Design review of a minibinder against a YchJ family protein

The target was a YchJ family protein from Sessilibacter corallicola.

Target sequence: MPNSDRQGGPNLCPCGNNASYEECCQPLHLRQKSAQTAEQLMRSRFCAFVKEQWQYLLDTAHPKETAPNAIEELKNWSTTKTWGMLKILKTRQGKTNNDTGEVEFVAFYQEPSASSGSEAKPILHQHHEYSHFEKIDSHWMFTQGIAQEPIKVNRNEPCPCNSGKKAKKCCLA

Starting binder sequence: NRPERMREILREFSSKRFYLSLLATEAWEKYKETGDPSYVFEFAASLRKKNAEEAERKIREVLR

Predicted starting complex, target first:
């Protein structure tokens, strides 16, 4: 299934910026440009999960991943998810002239319901993380991620699954 | 409180490699919802040898 199930929307980058994938994260995934801020790197890494850019995830993490099956394991885990909204909650430093930076975010995703015998609705999940980044050899690199408590999802706002419906009429029904 | 102690262990070990925080979130959520420790042991088994052994030991201490 493509990572976008929404109807009629423009082909916006999954990272949440108001630009197409081809103008936003794809140049980074193709190594034509480097991330200029920790936030840009974070958004490009989320987009890499959505666009299945596994090598990019390894290439932008420090220390370097050396396990021979790391991509296979990551791929098997991630491809069972339908990725939804990325929300940036807070940033600290991580600008072009900094050497370190932090980004707090929530990434939403759905999984198929394990329920049987009734309507099988996807289950909405969230990954809340406080991530640390360092500029190493002039490139922003992910160095650490610290999982956080789930945030409250506002029932009256658009559903973070990107359906276009309010959460209370979609995943929080 | 076992769910909170378990989450502390998952945070410690998931901060070490690039996507482990995602696996930790999933394992903790399933453990919290079901009470089934197999989810946290599965996370520990995904770690490199020494880390996996240490994580398993700490998980067993919580479950004692």

All structures and binding outcomes here were predicted by computer, not measured.

Given S21->A, in the binder's second helix, the model expected diminished binding. The serine had hydrogen-bonded to target H127 and E129, whereas the mutant could not be placed reliably. Losing the hydroxyl was a plausible cause, and the starting design remained the current lead.

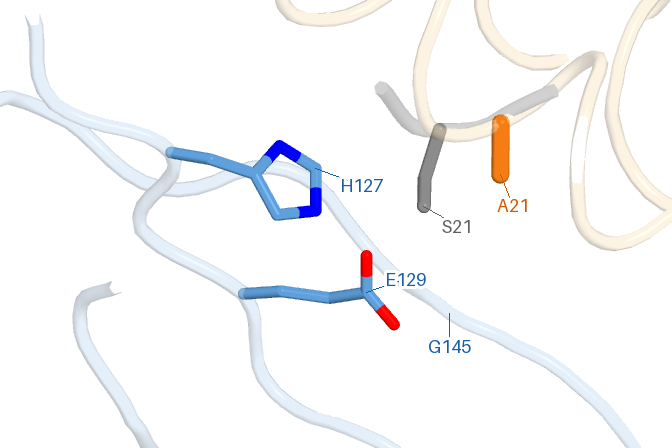
S21->A near target H127, E129 and G145, with the old side chain gray, the new one orange and target residues blue. Throughout, dashed lines are the polar contacts of just the one model drawn; the text counts only contacts that most of the models share.

The model suggested that S21->A with L22->P hindered recognition of the target. Binder L22, in the same helix, had rested against target F49, W77 and H127. No dependable pose emerged, but the alanine alone had done that too, so the proline could not be blamed.

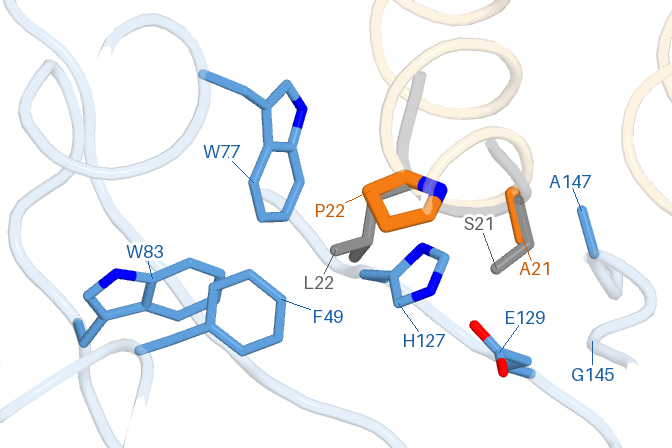
S21->A and L22->P near target F49, W77, H127 and E129.

For F18->H, in the loop after the binder's first helix, predicted affinity was lower than the current lead's. The phenylalanine had nestled among target L58, A61, E65, L74 and F142, a largely hydrophobic patch. The histidine mutant's placement was too uncertain to show what changed.

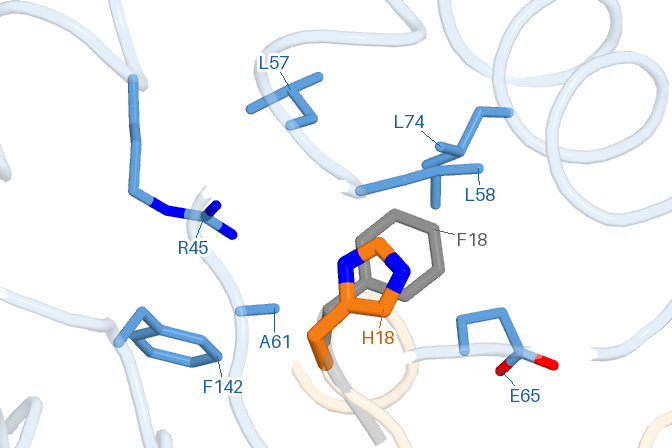
F18->H near target L58, A61, E65, L74 and F142.

Once L22->N was in the sequence, modelled affinity fell. This mutant also lacked a trustworthy pose. A small polar amide was presumably a poor substitute for leucine against the rings of target F49, W77 and H127.

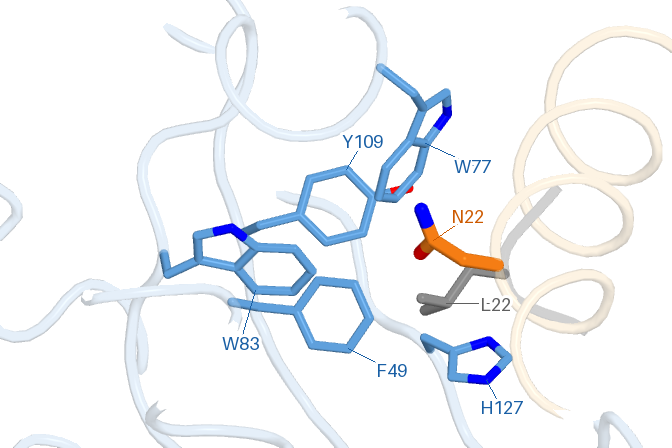
L22->N near target F49, W77 and H127, with the mutant overlaid on the earlier pose.

The edits L20->A and E29->N, both in the second helix, greatly improved predicted affinity. Binder position 20 had no lasting target contact either way. N29 kept the glutamate's hydrogen bond to target H125 and also packed against that residue. Elsewhere, binder S14 bonded to the backbone of target A147, and binder R17 formed a salt bridge with target E73. Neither edit was tested alone, and both entered the current lead.

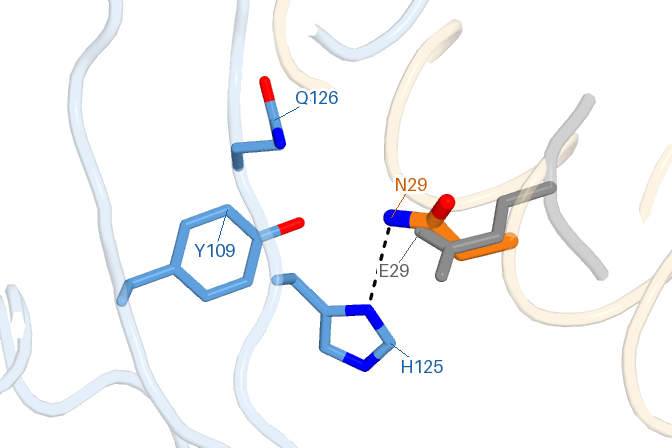
E29->N near target Y109, H125 and Q126.

Given Y19->L in the binder's loop and E26->Y in its second helix, weaker binding was expected. L19 touched target L74 as the tyrosine had. E26 had hydrogen-bonded to target W77 and paired with K81, despite lying near the like-charged E111. Y26 packed against these residues but gave up the hydrogen bond and salt bridge, a possible reason for the decline.

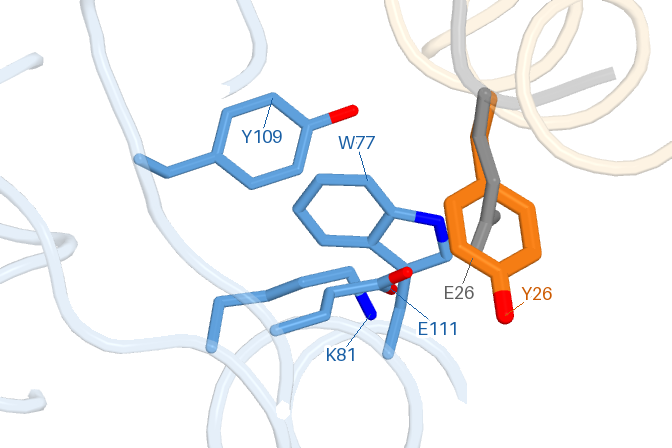
E26->Y near target W77, K81 and E111.

The model suggested that S21->V impaired recognition. Valine lay against target H127, E129 and G145 through A147, but could not make the serine's hydrogen bond to E129, and binder N29 lost hold of target H125. As with alanine, nonpolar bulk apparently did not make up for the hydroxyl.

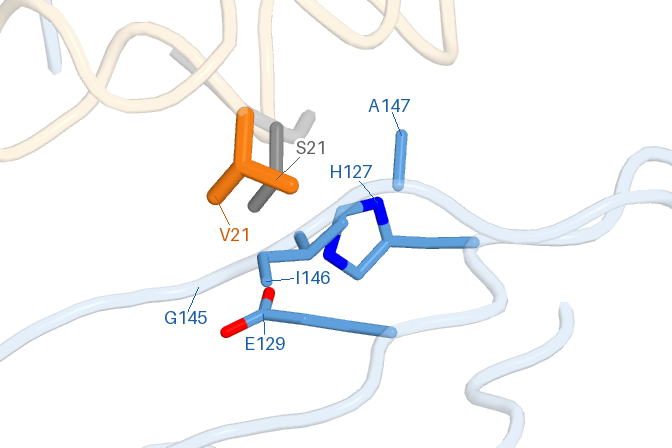
S21->V near target H127, E129, G145, I146 and A147.

For F18->N, predicted affinity was similar to the current lead's, and the edit was not kept. Asparagine touched only target E65, leaving L58, A61 and L74. New hydrogen bonds from binder E33 to target H125 and the A114 backbone may have compensated. The ring thus seemed dispensable here, although histidine had fared worse in the starting design.

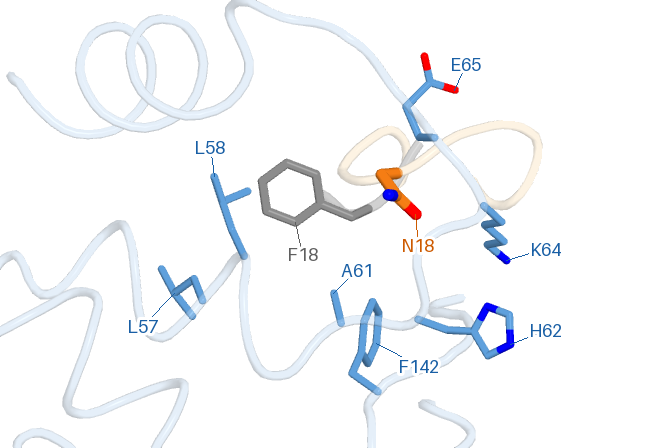
F18->N near target L58, A61 and E65.

With T25->S in the second helix, modelled affinity was about unchanged, so the threonine stayed. Serine still packed against target H127, while its hydrogen bond moved from H127 to the backbone of Q126. Either small hydroxyl side chain seemed adequate.

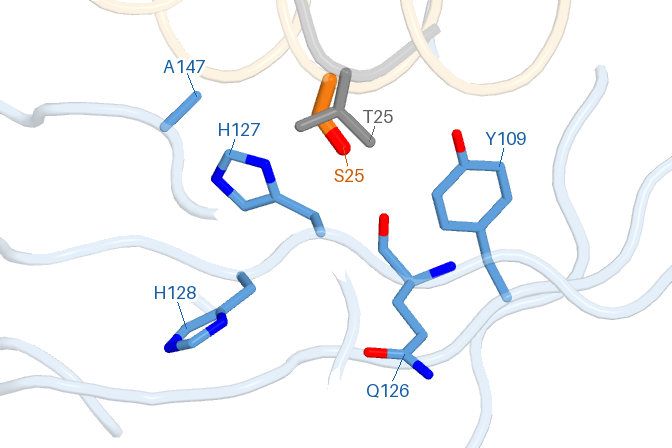
T25->S near target Q126 and H127.

The edits E26->Y and T34->Y, both in the second helix, sharply weakened predicted affinity. Y26 hydrogen-bonded to target E111 but again forfeited the K81 salt bridge and the bond to W77. Y34 merely grazed target A114 and I123, where the threonine had made no consistent contact. Their separate costs were unknown, but both mutants carrying Y26 had fallen behind.

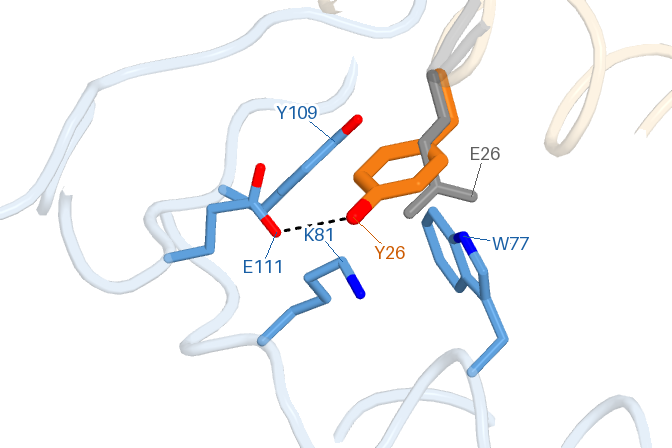
E26->Y near target W77, K81 and E111.

Given L22->A, the model expected much weaker binding. Alanine retained target W77 but lost F49 and H127, suggesting that a methyl group was too small to fill the space between these rings.

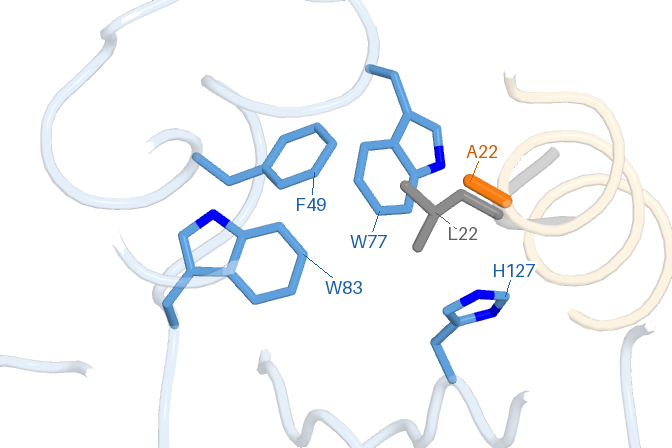
L22->A near target F49, W77 and H127.

The model suggested that R7->F, in the binder's first helix, enhanced recognition. Arginine had packed against target E149 and formed a salt bridge with it, whereas phenylalanine lay against both Q148 and E149. A broad ring may have suited this loop better than a flexible charged chain, though contacts also shifted elsewhere, with binder N29 bonding to target Y109. This mutant became the current lead.

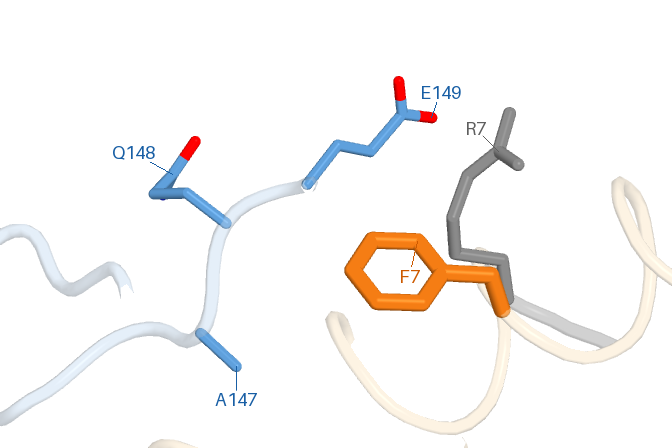
R7->F near target A147, Q148 and E149.

For F18->S, Y19->L, S21->T and L22->K together, predicted affinity was far lower. Binder S18 traded hydrophobic packing for a hydrogen bond to target E65, and L19 lost the tyrosine's bond to target E73. T21 bonded to the target's G145 backbone instead of E129. K22 kept the aromatic contacts and paired with target E129, but brought its positive charge near target R45. That charge may have been costly, though no edit was isolated.

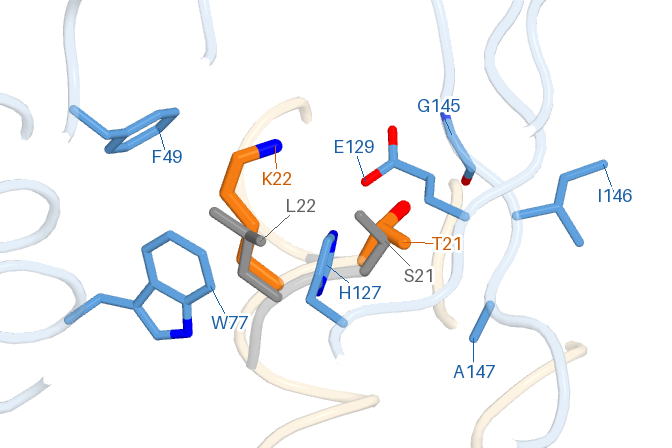
S21->T and L22->K near target F49, W77, H127, E129 and G145.

Once R11->K, S15->G, Y19->L and E26->D were in the sequence, modelled affinity rose. K11, in the first helix, packed against target I146 as arginine had. In the loop, G15 replaced serine's packing on target Q144 with a backbone hydrogen bond, and L19 lay against target E73 and L74 without the tyrosine's bond to E73. D26 preserved the W77 hydrogen bond and K81 salt bridge with a shorter acid. The backbone of binder L22 also bonded to target W77. Credit could not be divided, and all four edits joined the current lead.

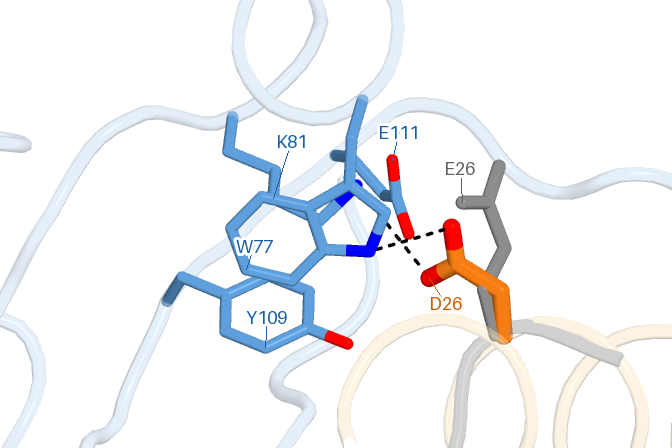
E26->D near target W77, K81 and E111.

The edits L22->P and S38->A left predicted affinity about as it was, and neither was kept. Binder position 38, in the third helix, stayed clear of the target. Proline lost target F49 but kept the packing on W77 and H127 and the backbone bond to W77. Binder S21 added hydrogen bonds to target H127 and the A147 backbone.

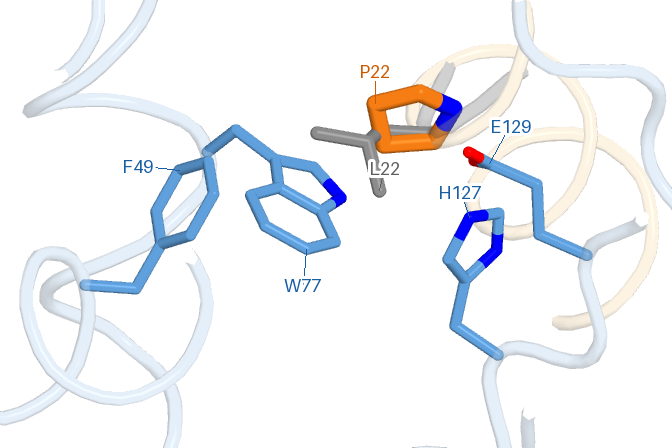
L22->P near target F49, W77 and H127.

Given K11->E and S21->E, greatly diminished binding was expected. The binder shifted, and E11 left target I146 to brush Q144. E21 lost the bond to target E129, touching Q144 and bonding to the G145 backbone instead. Binder F7 came away from target Q148 and E149. Repulsion between the new acids and the target's E129 or E149 may have driven the move.

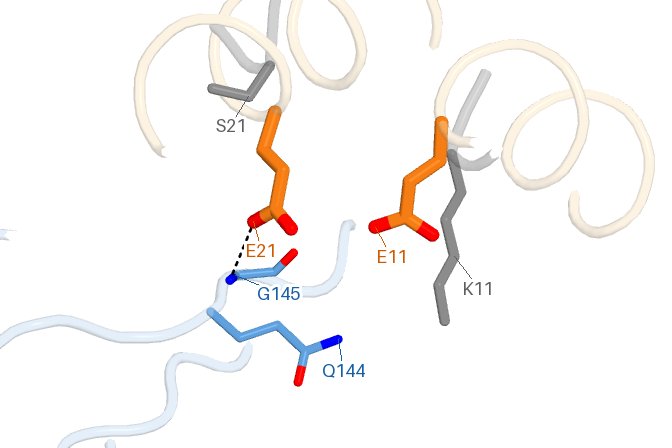
K11->E and S21->E near target Q144 and G145, with the old binder overlaid on the mutant's pose.

The model suggested that L22->P alone made little difference to recognition, and leucine was retained. The contacts matched those seen alongside S38->A. Proline often disrupts helices, but near the start of this one it seemed tolerable. Unlike alanine in an earlier lead, it still reached target H127, and the extra bonds from binder S21 may have offset losing target F49.

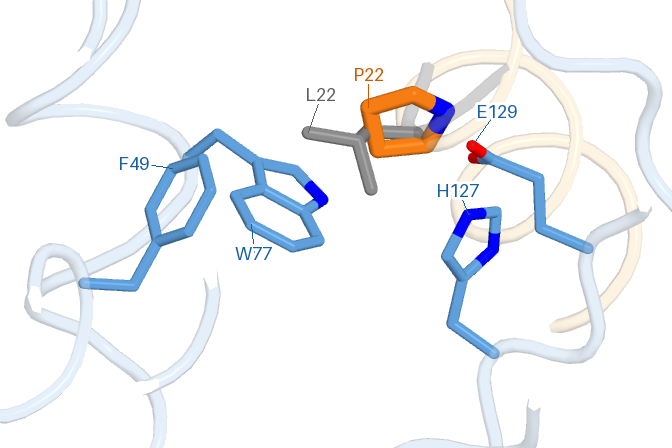
L22->P near target F49, W77, H127 and E129.

For S14->A, G15->E, L23->R and E33->N together, predicted affinity was far below the current lead's. Binder A14, ending the first helix, lost the backbone of target A147, and E15 lost target Q144. In the second helix, R23 only skimmed target E73 and W77, much as leucine had skimmed W77. N33 kept its bond to target H125 and touched I123, but released the A114 backbone. The lost hydrogen bonds offered a likely explanation, without singling out an edit.

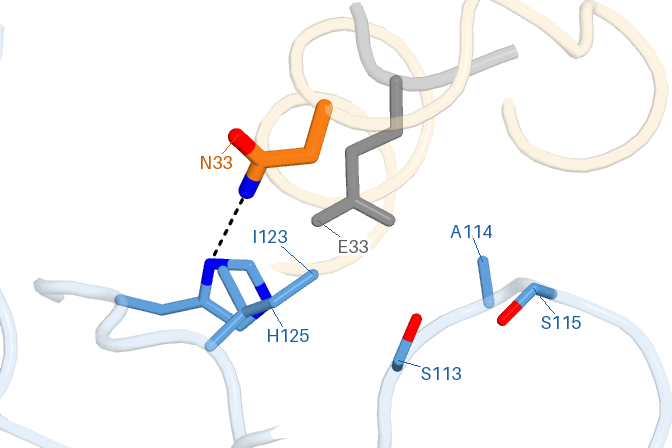
E33->N near target A114, I123 and H125.

The best design overall carried R7->F, R11->K, S15->G, Y19->L, L20->A, E26->D and E29->N. It had a confidently modelled interface and was predicted to bind far better than the starting design.

Final binder sequence: NRPERMFEILKEFSGKRFLASLLATDAWNKYKETGDPSYVFEFAASLRKKNAEEAERKIREVLR

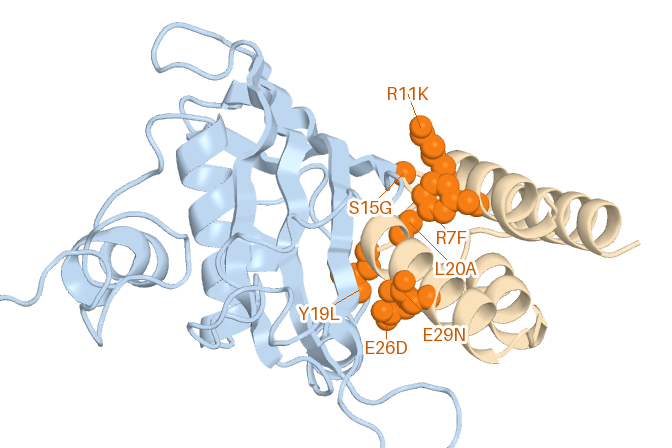
The final complex, with the target pale blue, the binder pale orange and side chains that differ from the start as orange spheres.

Against this target, the predictions favored an interface centered on the binder's second helix. They preferred serine at binder position 21, facing target E129, and leucine or proline at 22, against target W77 and H127. Threonine or serine served at 25, beside target H127, and an acid at 26 engaged target W77 and K81. Binder N29, which arrived with A20, and E33 met the target around Y109, A114 and H125.

Along the target's Q144 to E149 stretch, the predictions favored phenylalanine at binder position 7. The best design also used K11 for packing and S14 and G15 for hydrogen bonds there, though these were never varied alone. Binder F18 covered a hydrophobic patch but proved replaceable by asparagine in one lead.

The predictions argued against alanine or valine at binder position 21, alanine or asparagine at 22 and, in the starting design, histidine at 18. On evidence from combined edits only, they also discouraged tyrosine at 26, lysine at 22 and glutamate at 11, 15 or 21.